# Tuning a minibinder against a Bacteroidota response regulator

The target is a response regulator from Bacteroidota, possibly a single domain of it.

Target sequence: MINKVLCIDDDQITLVLCEMVIKKAGFAAEVFTAKNGREGLAWFSAYFSKTNKSEKQDPPQLIFLDLNMPVMNGWDFLEDYLMKYADRLPDTKVVIISSTVNPEDFSRANRYEIVIDFINKPLTTEGLDDLMQHDQLKDFF

Starting binder sequence: MGLFERLSEERQAQFRQLYYLIFGQEPTDDVLEDFARIIGAPGQEAFFKRYPELRPAIEIFVREFREALAAQ

Backbone model:
């Protein structure tokens, strides 16, 4: 079981359903949510401000990232995350979740080494079972 | 056109998933149409209380269905 996942998506229904599906599949022990890329980055800013204190917690091992978000889209999040946090979190990976899987987005996603998969919405228990078999995740299951 | 059928493709997939999370069964489109009419009707507050973790998603669907009914 993965200890922590972070879901970043601007759609409240998606966040509620993703959290329930992740728990139902036994995929993760804790699920955190963020309503946009800025809140996603703020989660990591807060995480690093606390790591030098008695609150020694693991970071998320996996981020489920929506691409199509207002203010800061998923690509903008990825670029800022890579610049600010990724080097300090070498084991944290990203799965992109999109309402549409088009060739241009799929090709772009493959350019990010931390992006390990690109899947279509909605996130299902079957899709999570497939992710449990992924080479970079299977050791948690 | 029914309430479920009027949803966007994304919302239809989400509503199907909501049904599965509540009832543990894969619904047909006809079942989803009936479910939409049930939760869109007045007096479903007791239904929300049974599913507190899903309630934010349920309330959004109820709002959308009530808006669709008012537009008819």

All structures and outcomes here are computed, not measured by experiment.

## Trial 1: p.Phe61Leu

Gain, loss or no change from p.Phe61Leu in the binder?

Prediction: Loss. Phe61, in the binder's helix 4, rests against target Ile13. With leucine, the complex cannot be modelled reliably, which suggests that the smaller side chain covers Ile13 less well. The starting design remains the baseline, the best so far.

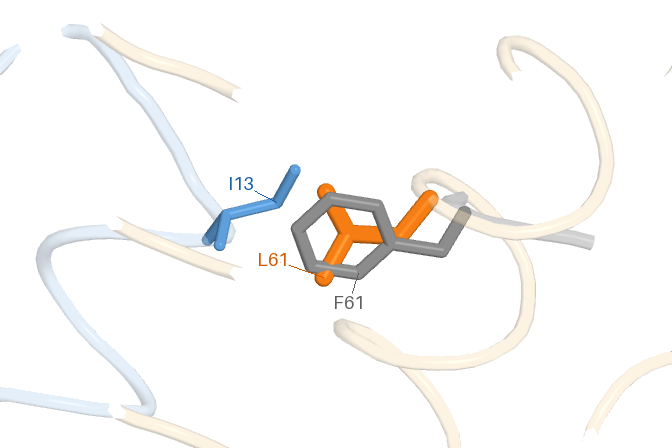
Binder p.Phe61Leu beside target Ile13, with the old side chain gray, the new one orange and the target blue. Here and below, any dashes link polar atoms that lie close in one sampled model; the discussion ignores those that don't recur across predictions.

## Trial 2: p.Glu33Ser

Would the p.Glu33Ser variant be expected to bind weaker than the baseline, or stronger?

Prediction: Stronger, most likely. Neither residue at this helix 2 position keeps contact with the target, so the effect seems indirect. Binder Leu18 gains packing with target Met20, and binder Leu21 with target Lys24, while contacts made by binder Ala13, Gln17 and Glu53 are lost. Ser33 joins the baseline.

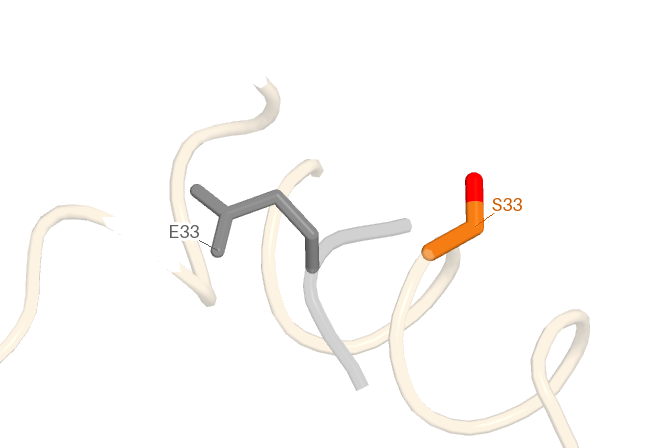
Binder p.Glu33Ser, with the old binder laid onto the new pose and no target residue close enough to draw.

## Trial 3: p.Gln14Phe and p.Ile60Thr

What is the expected effect of p.Gln14Phe with p.Ile60Thr?

Prediction: Expected to diminish binding sharply. Binder Gln14, in helix 1, hydrogen-bonds to target Asp11 and Thr14 and lies against Ile13 and Leu17. Binder Ile60, in helix 4, touches target Gln12. Phenylalanine cannot make those bonds and threonine offers less nonpolar surface, so either could explain why no dependable pose emerges. Both are dropped.

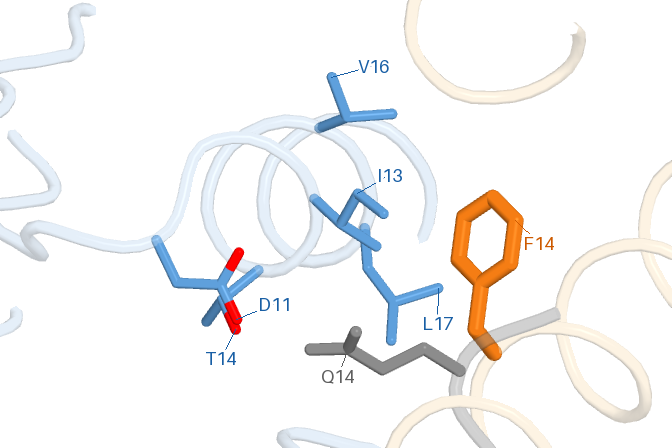
Binder p.Gln14Phe with target Asp11, Ile13, Thr14, Val16 and Leu17.

## Trial 4: p.Arg11Tyr

Gain, loss or no change from p.Arg11Tyr?

Prediction: A large loss. Binder Arg11, in helix 1, forms a salt bridge with target Asp11 and leans on Ile13. The tyrosine variant cannot be placed with confidence, probably because the positive charge is gone. Arg11 stays.

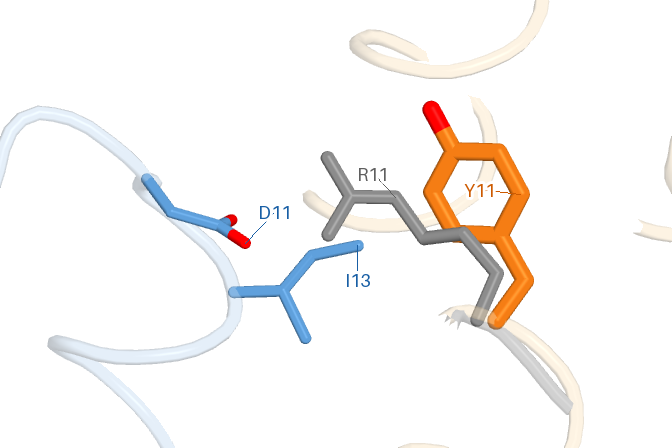
Binder p.Arg11Tyr with target Asp11 and Ile13.

## Trial 5: p.Leu21Lys

Is the p.Leu21Lys variant modelled to bind weaker than the baseline, or stronger?

Prediction: Much weaker, most likely. Binder Leu21, in helix 1, nestles against target Met20, Val21 and Lys24. Lysine would bring a charge to a largely oily patch, next to another positive residue, which may be why the pose becomes uncertain. Leu21 stays.

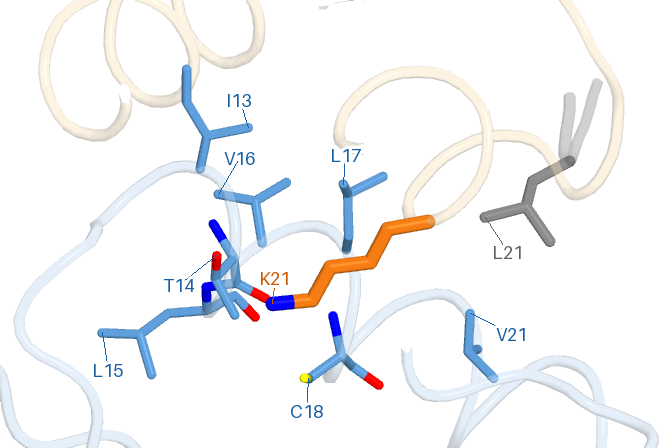
Binder p.Leu21Lys, with the variant laid onto the earlier design's pose, and target residues including Leu17 and Val21.

## Trial 6: p.Glu10Gln

In short, what should p.Glu10Gln do to binding?

Prediction: Expected to enhance it. Binder Glu10, in helix 1, holds a negative charge near target Asp11. Glutamine is similar in size but neutral, and only grazes target Asp11 and Thr14. The gain probably reflects relief from repulsion, and Gln10 is carried forward.

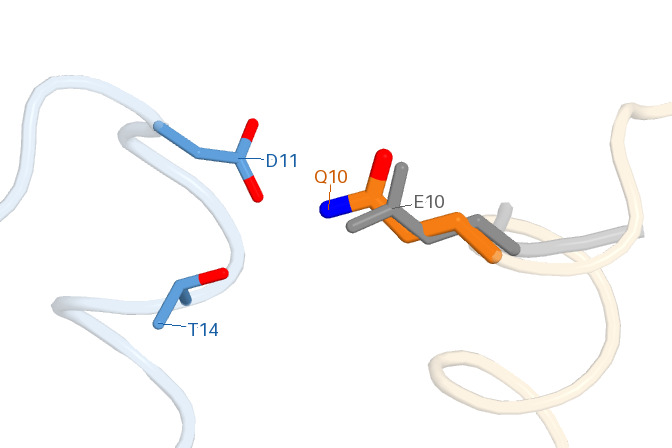
Binder p.Glu10Gln with target Asp11 and Thr14.

## Trial 7: p.Gln17Leu

Gain, loss or no change from p.Gln17Leu?

Prediction: Loss. Binder Gln17, in helix 1, touches target Leu17 and Pro122 and hydrogen-bonds to the backbone of Leu123. Leucine keeps the packing and adds target Val21, but gives up the bond. In this baseline the trade apparently does not pay, so it is not adopted.

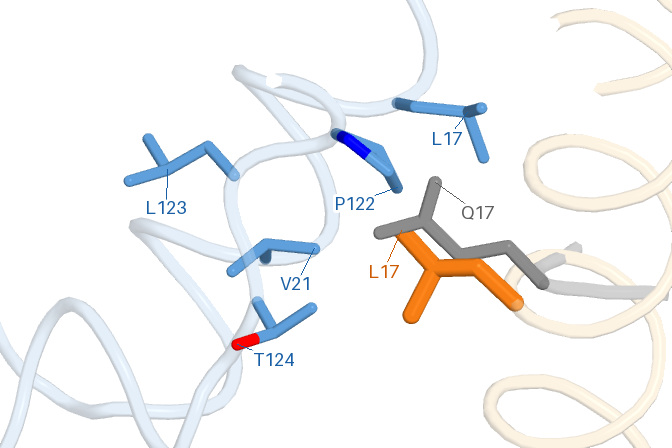
Binder p.Gln17Leu with target Leu17, Val21, Pro122, Leu123 and Thr124.

## Trial 8: p.Arg11Tyr

With Gln10 now in the baseline, would p.Arg11Tyr be expected to bind weaker or stronger?

Prediction: Weaker, most likely. This time the tyrosine can be placed, and it still meets target Ile13, but the salt bridge to target Asp11 is gone. Binder Glu64 no longer sits near the like charge of Asp11, a relief that seems too small to compensate. Arg11 stays.

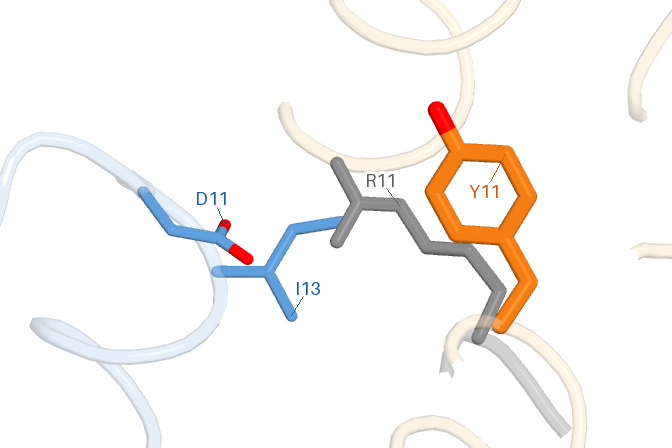
Binder p.Arg11Tyr shown with target Asp11 and Ile13.

## Trial 9: p.Glu5His

What is the expected effect of p.Glu5His on binding?

Prediction: Expected to have essentially no effect. Binder position 5 lies in a loop, where neither glutamate nor histidine engages the target consistently. The baseline is unchanged.

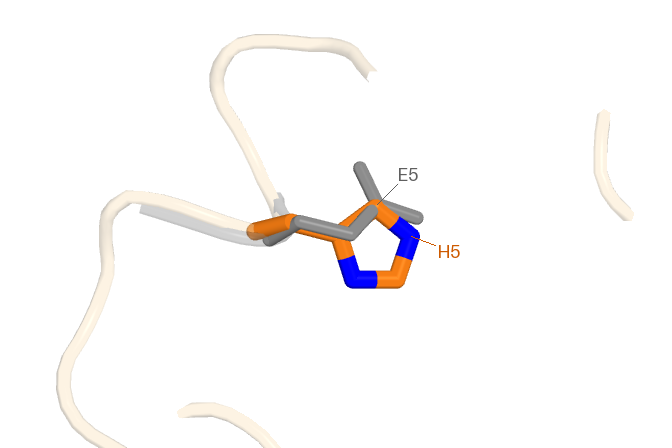
Binder p.Glu5His, with no target residue close enough to draw.

## Trial 10: p.Leu21Trp

Gain, loss or no change from p.Leu21Trp?

Prediction: A large loss. Here binder Leu21 sits against target Met20 and Val21, with a backbone hydrogen bond to Lys24. Tryptophan is hydrophobic but much bulkier, and yields no trustworthy pose. Taken with the lysine result, this suggests that both size and nonpolar character matter. Leu21 stays.

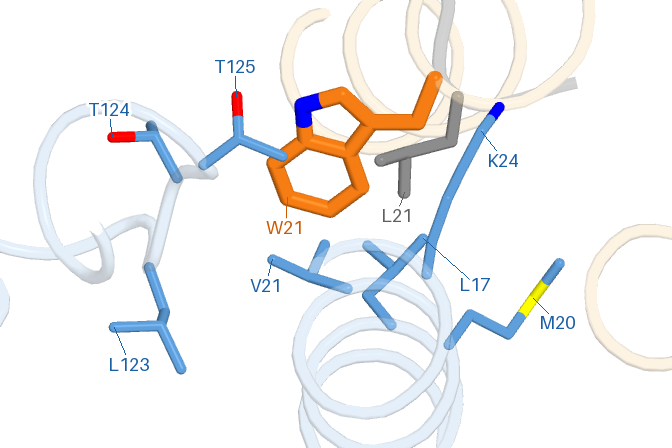
Binder p.Leu21Trp with target residues including Leu17, Met20, Val21 and Lys24.

## Trial 11: p.Glu9Arg and p.Ile38Arg

Would a variant with p.Glu9Arg and p.Ile38Arg be expected to bind weaker than the baseline, or stronger?

Prediction: Stronger, most likely. Neither position 9 in helix 1 nor position 38 in helix 2 holds a contact, before or after. Elsewhere, binder Glu53 and Leu54 take over from Leu18 and Ile22 against target Met20, binder Pro56 reaches target Val16, and binder Glu64 is no longer near target Asp11. These shifts offer no clear cause, and neither mutation can be credited alone. Both enter the baseline.

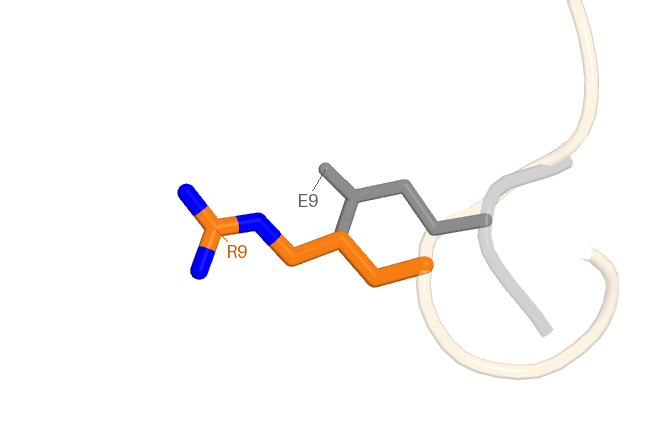
Binder p.Glu9Arg, with no target residue near enough to show.

## Trial 12: p.Leu21Gly, p.Glu53Gln and p.Phe61Ile

Briefly, what should p.Leu21Gly, p.Glu53Gln and p.Phe61Ile together do to binding?

Prediction: Expected to diminish it greatly. In the baseline, binder Leu21 meets target Val21, binder Glu53 (helix 4) meets target Met20, and binder Phe61 meets target Ile13. The variant has no reliable pose. Glycine removes a side chain and tends to destabilize helices, while isoleucine lacks phenylalanine's broad ring, but the blame cannot be divided. No mutation is kept.

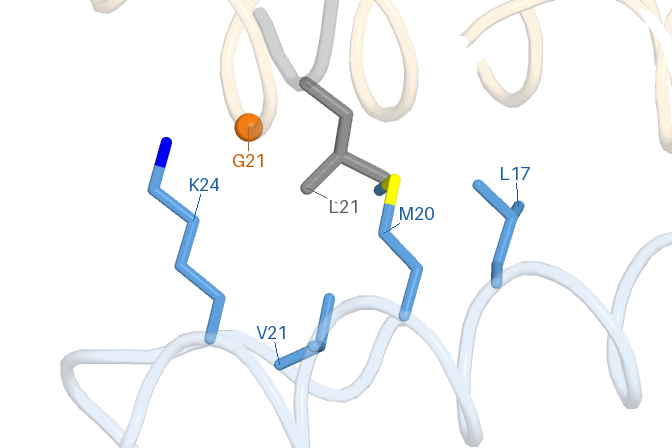
Binder p.Leu21Gly with target Leu17, Met20, Val21 and Lys24.

## Trial 13: p.Ala36Met

Gain, loss or no change from p.Ala36Met?

Prediction: Gain. Position 36, in helix 2, has no lasting target contact with either residue. Binder Leu18 and Leu21 regain target Met20 as binder Glu53 leaves it, binder Pro56 trades target Val16 for Gln12, and binder Gln17 loses target Leu17. Methionine may subtly change how the binder's helices settle. Met36 joins the baseline.

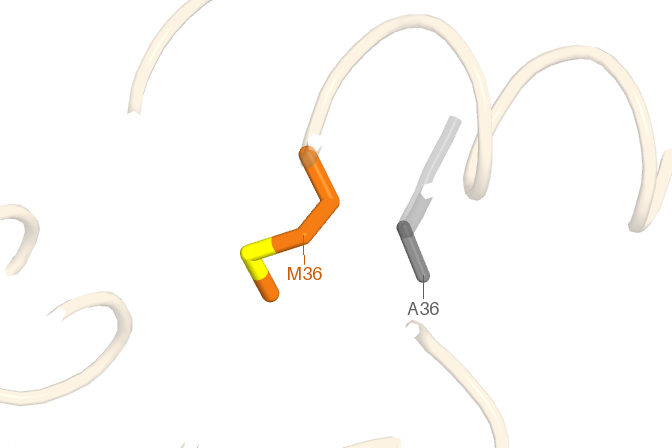
Binder p.Ala36Met, with no target residue close enough to draw.

## Trial 14: p.Gly24Asp

Is the p.Gly24Asp variant modelled to bind weaker than the baseline, or stronger?

Prediction: Probably neither; roughly equal. Binder Gly24, in a loop, makes no regular contact, whereas aspartate forms a salt bridge with target Lys24. Charge pairs at an interface's edge often add little, perhaps because water already satisfies both partners. Gly24 stays.

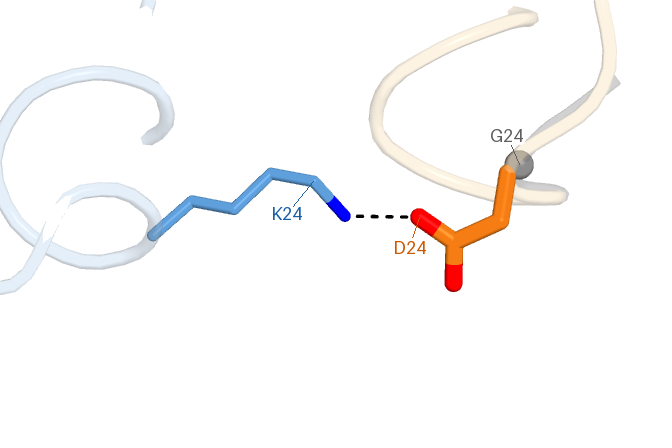
Binder p.Gly24Asp with target Lys24.

## Trial 15: p.Gln14Glu and p.Arg16Glu

What is the expected effect of p.Gln14Glu with p.Arg16Glu?

Prediction: Expected to diminish binding sharply. Binder Gln14 hydrogen-bonds to target Asp11 and Thr14, while Arg16, also in helix 1, has no stable contact. The variant cannot be positioned reliably. Glutamate at 14 would lose the amide's hydrogen-bond donor and face the negative Asp11, making it the likelier cause, though it is not tested alone. Both are discarded.

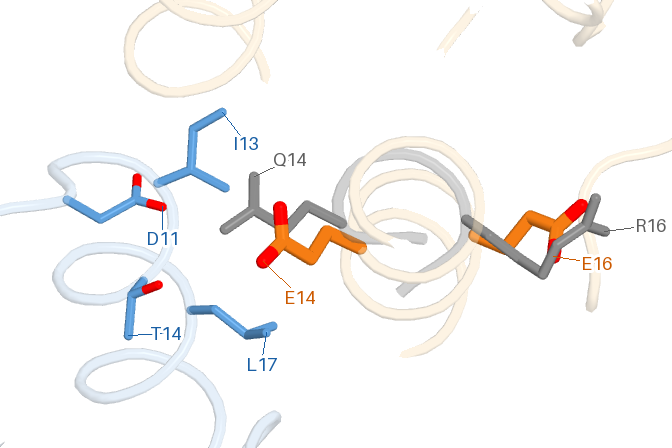
Binder p.Gln14Glu and p.Arg16Glu with target Asp11, Ile13, Thr14 and Leu17.

## Trial 16: p.Gln17Leu, p.Tyr20Arg and p.Ala57Val

Gain, loss or no change from p.Gln17Leu, p.Tyr20Arg and p.Ala57Val together?

Prediction: Gain. Binder position 17 exchanges its hydrogen bond to the target's Leu123 backbone for nonpolar contact with target Leu17, Val21 and Pro122. In helix 4, Val57 meets target Ile13 and Val16 as alanine does, but with more bulk. Position 20, in helix 1, makes no steady contact either way. Binder Ala13 picks up target Pro122, and binder Pro56 loses target Gln12.

Since p.Gln17Leu alone is a predicted loss in trial 7, its companions or the changed baseline may make the difference. All three are carried forward.

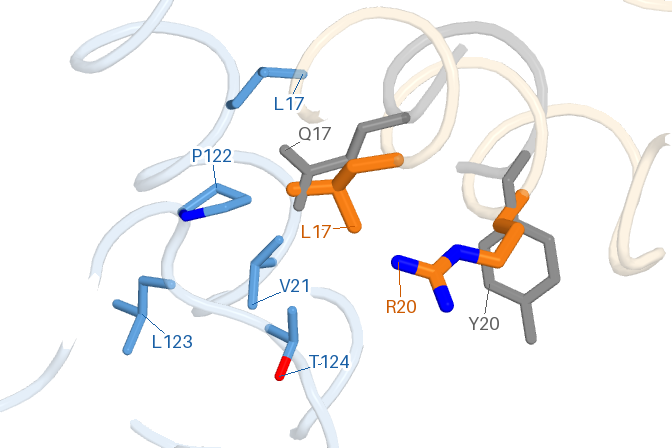
Binder p.Gln17Leu and p.Tyr20Arg with target Leu17, Val21, Pro122, Leu123 and Thr124.

## Trial 17: p.Arg6Leu and p.Arg11Tyr

Would a variant with p.Arg6Leu and p.Arg11Tyr be expected to bind weaker than the baseline, or stronger?

Prediction: Much weaker, most likely. Binder position 6, in a loop, engages the target with neither residue. Tyr11 keeps target Ile13 but forfeits the salt bridge to Asp11. Binder Val57 and Ile60 slip off target Ile13, and binder Val57, Ile60 and Phe61 gain target Met20, Val16 and Leu17 respectively. Earlier trials point to Tyr11, though Leu6 may contribute. Neither is kept.

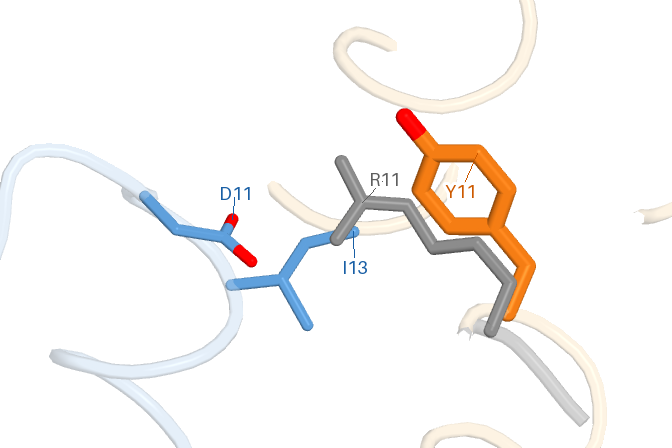
Binder p.Arg11Tyr beside target Asp11 and Ile13.

## Trial 18: p.Arg11Ile

What should p.Arg11Ile do to binding?

Prediction: Expected to diminish it greatly. Short, uncharged isoleucine keeps neither arginine's salt bridge to target Asp11 nor its contact with Ile13. Binder Val57 also loses Ile13, while binder Phe61 gains target Leu17. As with tyrosine, the missing charge is the likely problem. Arg11 stays.

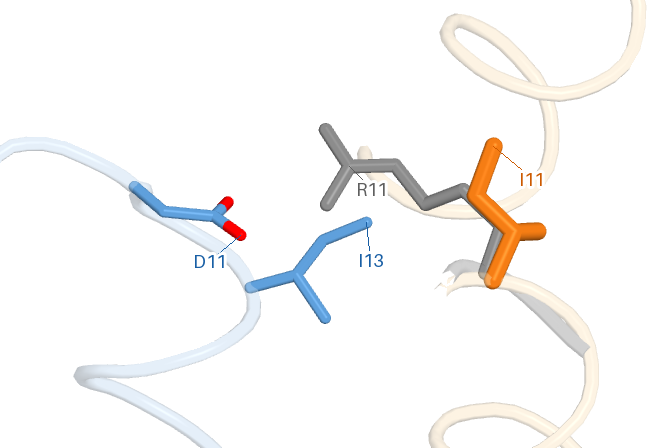
Binder p.Arg11Ile with target Asp11 and Ile13.

## Trial 19: p.Glu5His

Gain, loss or no change from p.Glu5His in the current baseline?

Prediction: No real change. Once again, neither side chain in this binder loop settles against the target. Glu5 stays.

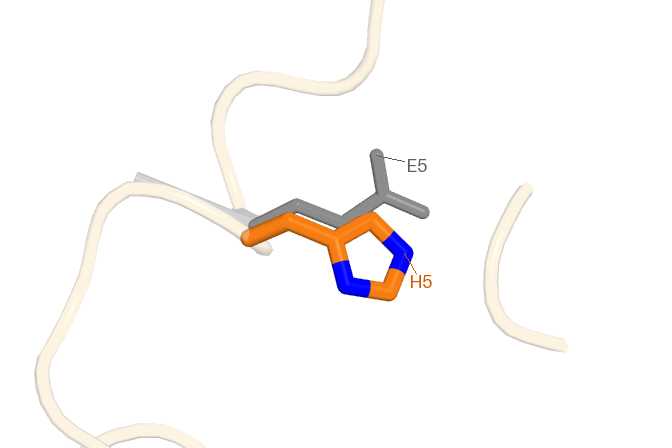
Binder p.Glu5His, with no target residue near enough to show.

## The resulting design

The best design overall comes from trial 16 and carries p.Glu9Arg, p.Glu10Gln, p.Gln17Leu, p.Tyr20Arg, p.Glu33Ser, p.Ala36Met, p.Ile38Arg and p.Ala57Val. It is predicted to bind far better than the start, with a confidently modelled interface.

Final binder sequence: MGLFERLSRQRQAQFRLLYRLIFGQEPTDDVLSDFMRRIGAPGQEAFFKRYPELRPVIEIFVREFREALAAQ

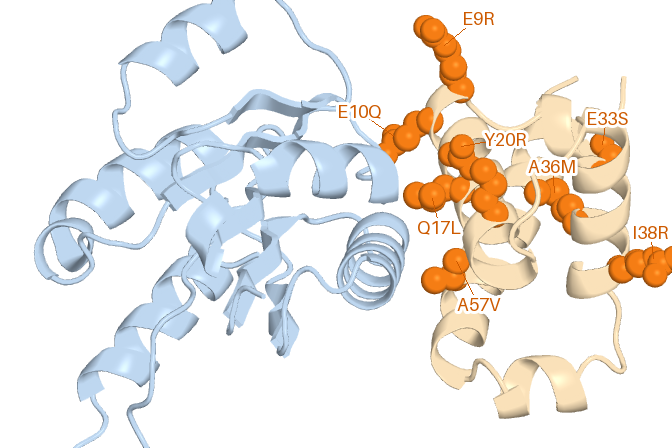
The whole final complex, with the target pale blue, the binder pale orange and side chains that differ from the start as orange spheres.

## What this target wants from a binder

The predictions favor polar partners for target Asp11 beside a broad nonpolar surface. Binder position 11 does best with positively charged arginine, and position 14 with glutamine, whose amide bonds to target Asp11 and Thr14, although its replacements are only tried alongside other mutations. Nearby, position 10 fares better neutral than acidic.

In helix 1, binder Ala13, Leu17, Leu18 and Leu21 together cover target Leu17, Met20, Val21, Lys24 and Pro122. Position 21 favors a medium-sized hydrophobic side chain, while leucine at 17 succeeds only as part of a combination. In helix 4, binder Val57, Ile60 and Phe61 gather around target Ile13, with phenylalanine preferred over leucine at 61.

Mutations away from the interface can help, for reasons the contacts leave unclear, and an added salt bridge to target Lys24 brings no evident benefit. Above all, the predictions favor keeping the salt bridge to target Asp11, avoiding negative charge near it, and avoiding charge or extra bulk at binder position 21.